# Designing a nanobody against a RelE/ParE family toxin

The target was a RelE/ParE family toxin from a type II toxin-antitoxin system. Its binding site combined an exposed β-strand, neighbouring helices and an aromatic loop.

Target sequence: MFEVHLSTKAKKELEQLDENLRNRIVKILGVLQLDPVPVRFYDVKKMVGVENTYRIRIGKIRIIYTVIWKDKVVIVSKIGFRERVY

Starting nanobody: QVQLVESGGGLVQPGGSLRLSCAASGSNFSNKDFGWYRQAPGKQRELVAHILDDGVTAYADSVKGRFTISRDNAKNTVYLQMNSLKPEDTAVYYCNEGYPVLSKGDFKIKFEPNSWGQGTQVTVSS

Residues are numbered sequentially along each chain, without an antibody numbering scheme. All structures were computed, so every effect on binding is a prediction rather than a measurement.

Initially, the nanobody's CDR3 paired with the target strand through backbone hydrogen bonds to V4 and L6. Binder residues D33 and D53 formed salt bridges with target K27, while CDR2 also rested against the toxin's L34, F41 and Y42.

## Trial 1. S30R, T57P and F107R

Combining S30R (CDR1), T57P (CDR2) and F107R (CDR3) was predicted to be neutral, and the parent sequence was retained. Position 30 never engaged the toxin steadily, while proline firmed up a marginal contact with target F41. R107 kept the contacts of phenylalanine, added a hydrogen bond to the target's L6 backbone and reached S7 and T8. These additions brought no net predicted gain.

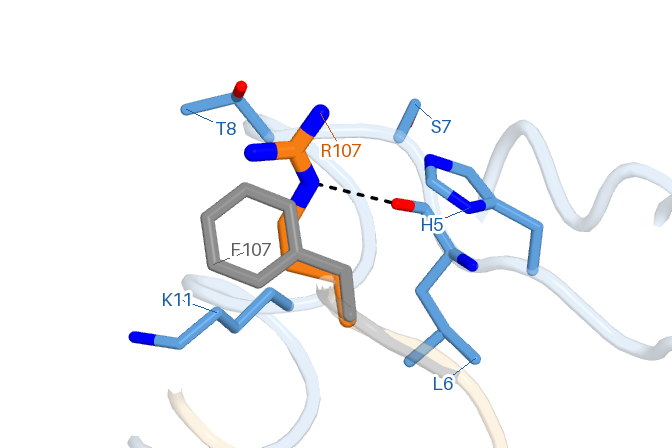
Binder edit F107R, with the old side chain in gray, the new one in orange, and target H5, L6, S7, T8 and K11 in blue. Only one of the repeated predictions is pictured each time, with dashes for its possible hydrogen bonds; only those that persist from model to model count as bonds in the text.

## Trial 2. V56I

V56I in CDR2 was predicted to impair binding severely and was discarded. Valine had lain against target F41 and Y42, but the isoleucine variant could not be placed reliably. This aromatic surface may leave little room for an extra carbon.

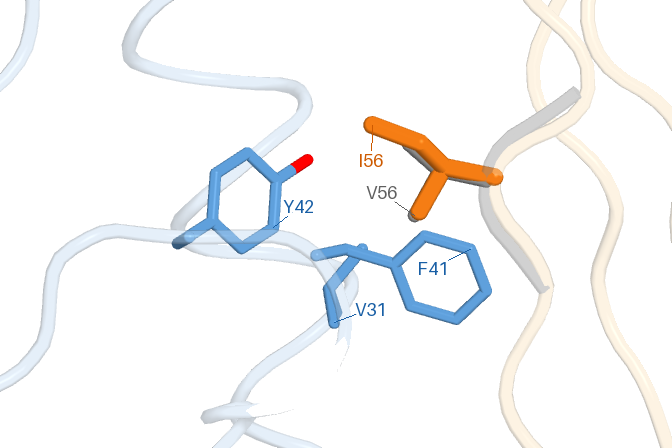
Binder edit V56I beside target V31, F41 and Y42.

## Trial 3. D53N, L102F and K104S

D53N in CDR2, with L102F and K104S in CDR3, greatly underperformed the parent sequence in silico. No dependable complex emerged. Asparagine removed a charge that had paired with target K27, and phenylalanine enlarged a side chain lying against target L6 and K11. Either could have been responsible, although the loss of binder K104, which lacked a stable contact, could not be excluded.

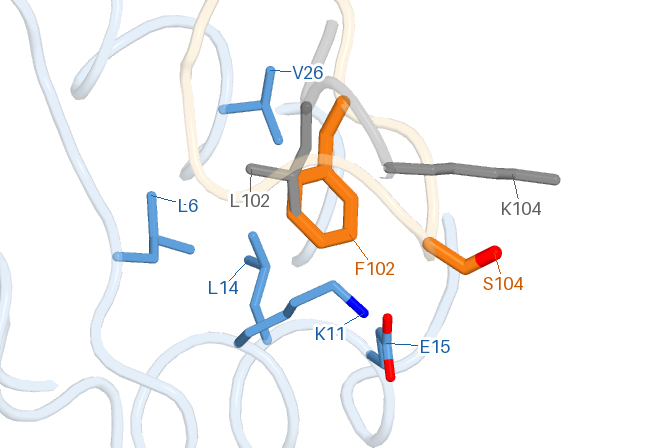
Binder edits L102F and K104S with target L6, K11, L14, E15 and V26.

## Trial 4. P100F, D106T and F107R

The CDR3 edits P100F, D106T and F107R were predicted to boost binding greatly, and all entered the parent sequence. F100 covered target V26 and G30, as proline had, and also reached K27. A ring plausibly suits the flat patch that glycine leaves on a helix. R107 repeated its contacts from trial 1, T106 gave up a glancing contact with target H5, and binder F111 left target G30 and Q33. No single edit could be credited.

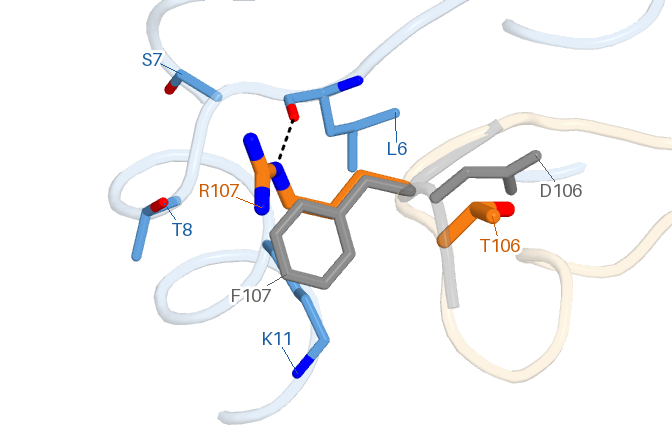
Binder edits F107R and D106T near target L6, S7, T8 and K11.

## Trial 5. R107G

R107G was expected to hurt binding, so arginine stayed. Glycine preserved the backbone pairing with target L6 but lost the side-chain hydrogen bond and the packing along L6, S7, T8 and K11. The side chain therefore appeared to contribute, though glycine may also have loosened CDR3.

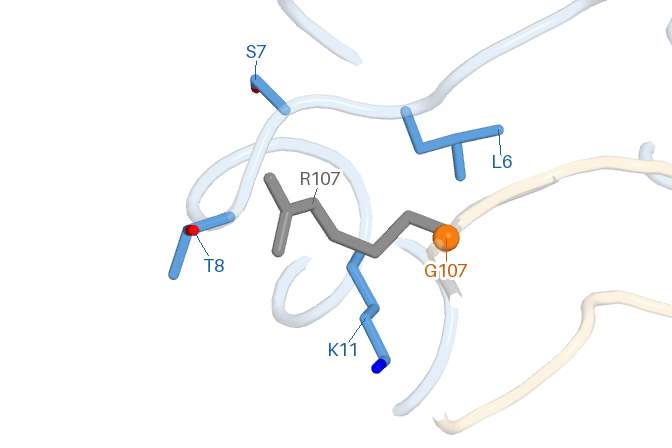
Binder edit R107G alongside target L6, S7, T8 and K11.

## Trial 6. L102E

L102E in CDR3 was predicted to be strongly deleterious and was dropped. Glutamate formed a salt bridge with target K11, but lost leucine's packing against L6 and approached the negatively charged E15. Repulsion and lost hydrophobic contact probably outweighed the new ion pair.

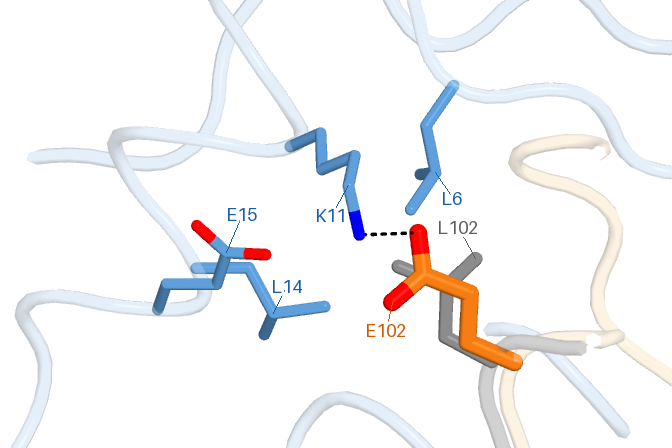
Binder edit L102E among target L6, K11, L14 and E15.

## Trial 7. I109L

With I109L in CDR3, the nanobody underperformed in silico, leaving the parent sequence unchanged. Leucine still paired with target V4 and touched L29, but lost L6, and packing replaced a hydrogen bond to Q33. Contacts gained by binder L52, R107 and K108 did not compensate, suggesting that isoleucine's branching better fitted the space between strand and helix.

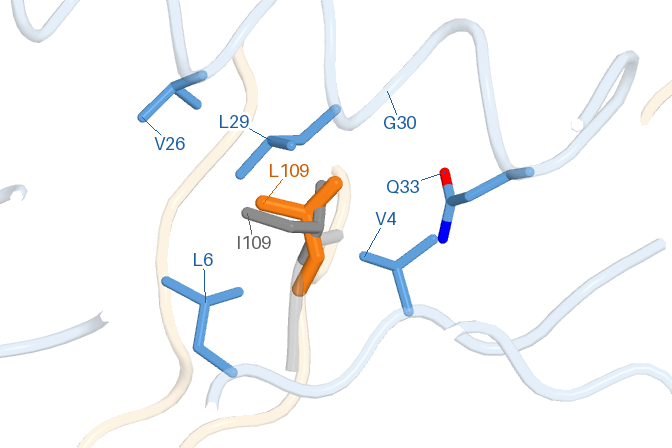
Binder edit I109L with target V4, L6, V26, L29, G30 and Q33.

## Trial 8. V56T

V56T was predicted to diminish binding sharply and was not kept. The nanobody shifted, and position 56 lost contact with target F41 and Y42. Because threonine resembles valine in shape, its polar hydroxyl was the likely mismatch with these rings.

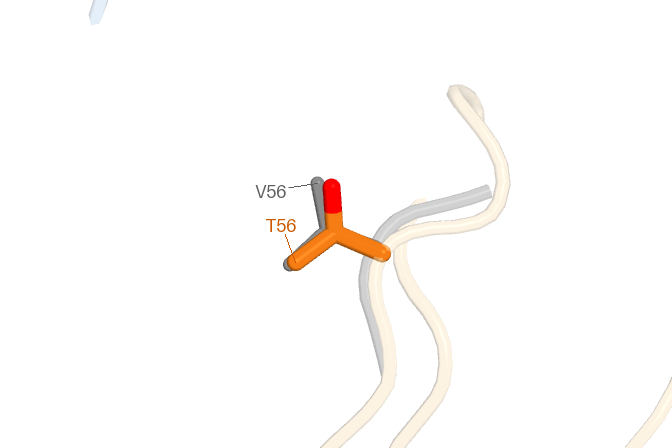
Binder edit V56T, with the old binder overlaid on the new pose and no target residue near enough to draw.

## Trial 9. A58W

A58W in CDR2 was expected to hurt binding substantially, and alanine remained. Tryptophan stayed against target L34 and added a hydrogen bond to its backbone. Elsewhere, binder I109 gained packing with target Q33, while framework L47 lost target M1. The bulky ring may have disturbed the surrounding fit.

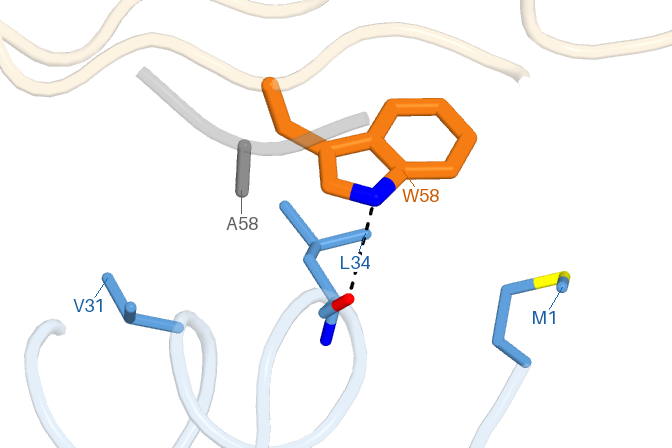
Binder edit A58W near target M1, V31 and L34.

## Trial 10. V56I

V56I, now applied to the updated parent sequence, underperformed by a wide margin in silico and was rejected. This time isoleucine was modelled against target F41 and Y42, just like valine. The contacts did not explain the penalty, although a tight steric limit would fit both isoleucine trials.

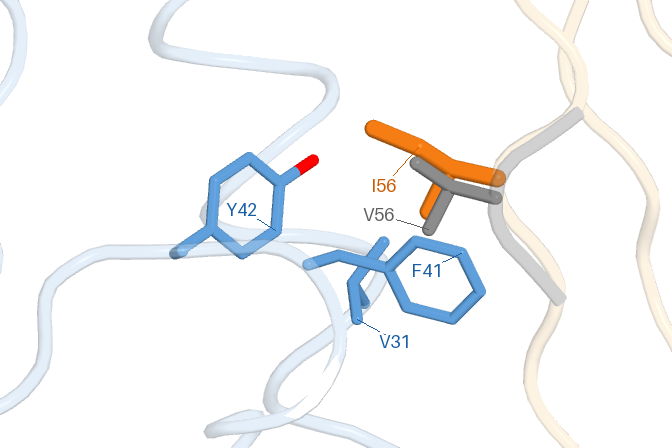
Binder edit V56I with target V31, F41 and Y42.

## Trial 11. S103D

S103D in CDR3 was predicted to improve binding and was carried forward. Neither serine nor aspartate contacted the toxin steadily, but neighbouring binder K104 now lay against target K11. The effect was probably indirect, perhaps through loop conformation or longer-range electrostatics.

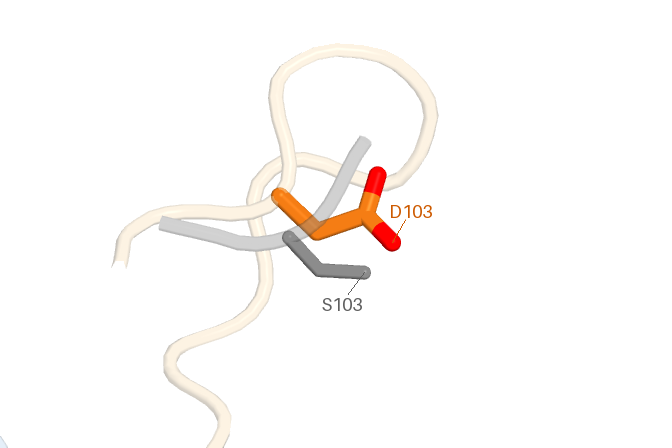
Binder edit S103D, with no target residue close enough to show.

## Trial 12. T57P

On its own, T57P was predicted to be beneficial, and it joined the parent sequence. Proline settled against target F41, which threonine had only grazed, and binder L52 gained contact with target K27. The nonpolar ring may both complement phenylalanine and stiffen CDR2. In trial 1, the accompanying edits or different background may have hidden this benefit.

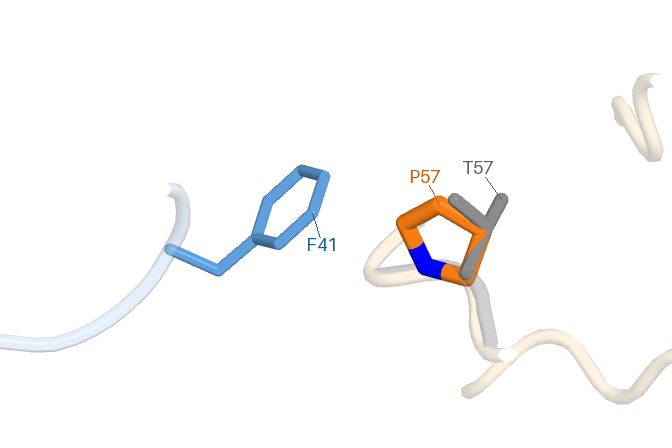
Binder edit T57P beside target F41.

## Trial 13. D53S, P57S and F100L

Together, D53S, P57S and F100L were predicted to impair binding greatly, and none was retained. S53 lost the salt bridge to target K27, and S57 only brushed F41. L100 touched target K27 and G30 instead of V26 and G30, while binder L52 lost target V31. The penalty could not be apportioned among these changes.

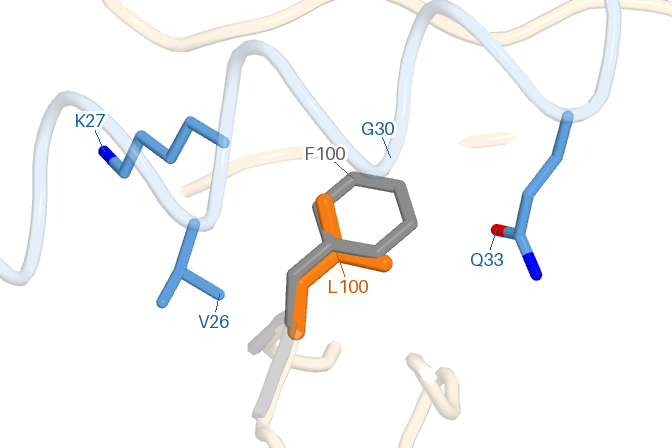
Binder edit F100L with target V26, K27, G30 and Q33.

## Trial 14. I109H

I109H was predicted to be highly deleterious and was set aside. The variant had no reliable binding mode. Isoleucine had nestled among target V4, L6 and L29, a hydrophobic cluster that probably accommodates a polar, planar imidazole poorly.

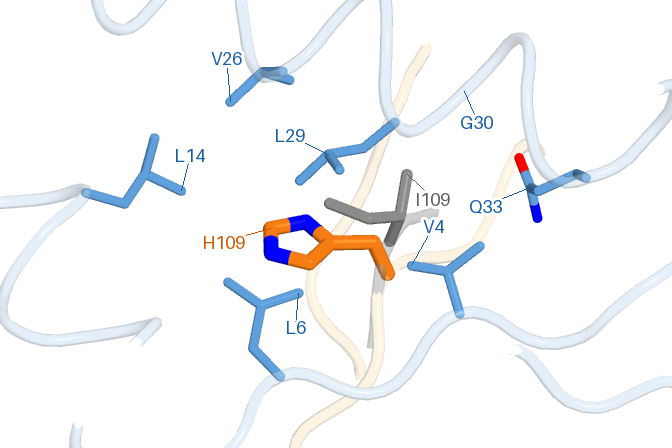
Binder edit I109H amid target V4, L6, L14, V26, L29, G30 and Q33.

## Trial 15. N31R

N31R in CDR1 was expected neither to help nor to hurt, and the parent sequence stood. Both asparagine and arginine merely skimmed target K27, consistent with a peripheral position.

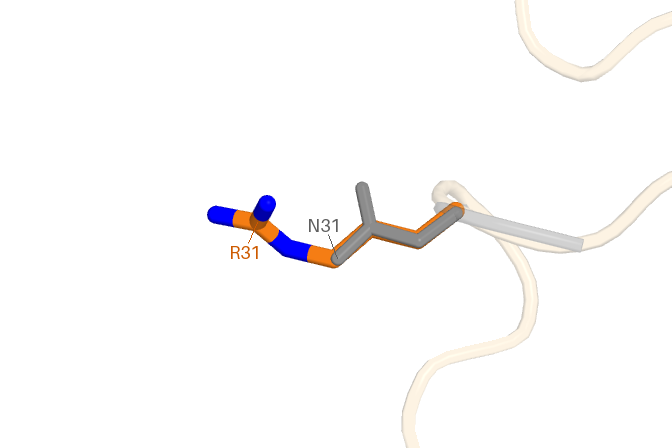
Binder edit N31R, with no target residue within drawing range.

## Trial 16. D33E, A58L and L102R

The combination of D33E (CDR1), A58L (CDR2) and L102R (CDR3) was predicted to diminish binding severely and was discarded. E33 preserved the salt bridge to target K27, and L58 reached V31 as well as L34. R102 left target L6 and K11 for L14 and V26, pairing with E15 but approaching the positive R22.

Although binder L47 gained target M1, binder L52, V56 and K64 lost contacts with target V31, Y42 and L34, respectively. Bulk at 58 and charge at 102 were plausible causes, echoing trials 9 and 6, but neither was isolated here.

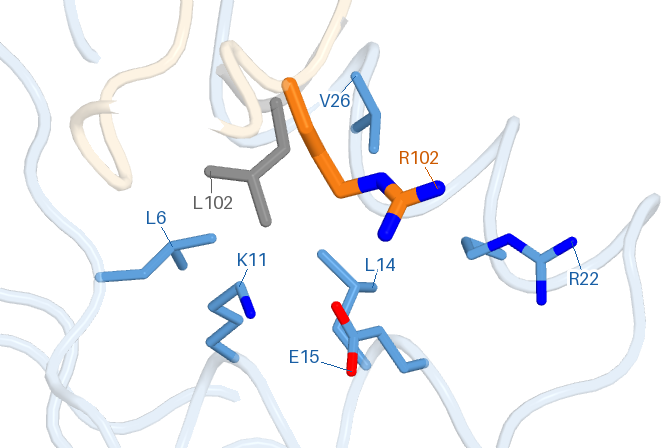
Binder edit L102R among target L6, K11, L14, E15, R22 and V26.

## The resulting design

The best design came from trial 12 and carried T57P, P100F, S103D, D106T and F107R. It greatly outperformed the starting nanobody in silico, and its interface was modelled with confidence.

Final sequence: QVQLVESGGGLVQPGGSLRLSCAASGSNFSNKDFGWYRQAPGKQRELVAHILDDGVPAYADSVKGRFTISRDNAKNTVYLQMNSLKPEDTAVYYCNEGYFVLDKGTRKIKFEPNSWGQGTQVTVSS

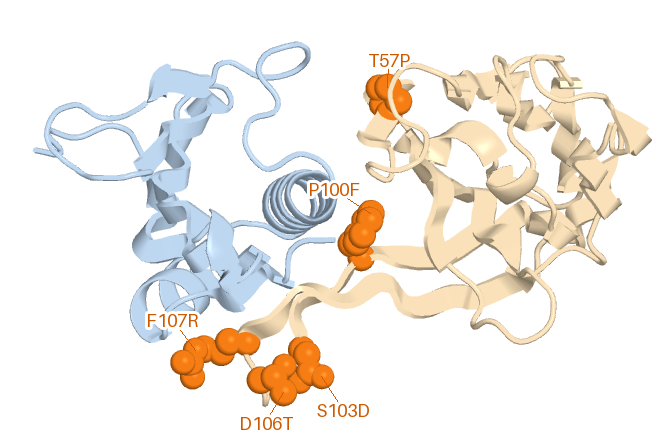
The final complex, with the target in pale blue, the binder in pale orange and side chains that differ from the start as orange spheres.

## What this target wants from a binder

The predictions favoured a CDR3 that paired its backbone with target V4 and L6 through positions 109 and 107. Around this pairing, they preferred isoleucine at 109 for the hydrophobic cluster, leucine at 102 against target L6 and K11, and a substantial side chain such as arginine at 107. Binder F100 over target V26 and G30 belonged to the best design, although it was never tested alone, and D103 appeared to help indirectly.

In CDR2, the models favoured compact nonpolar residues: V56 and P57 against the toxin's aromatic loop, and A58 against its L34. Acidic binder residues at 33 and 53 complemented target K27, though their individual contributions remained unresolved.

The predictions argued against extra size or polarity at 56, bulk at 58, charge at 102, glycine at 107, and leucine or histidine at 109. A new hydrogen bond or salt bridge was generally a poor trade for established hydrophobic packing.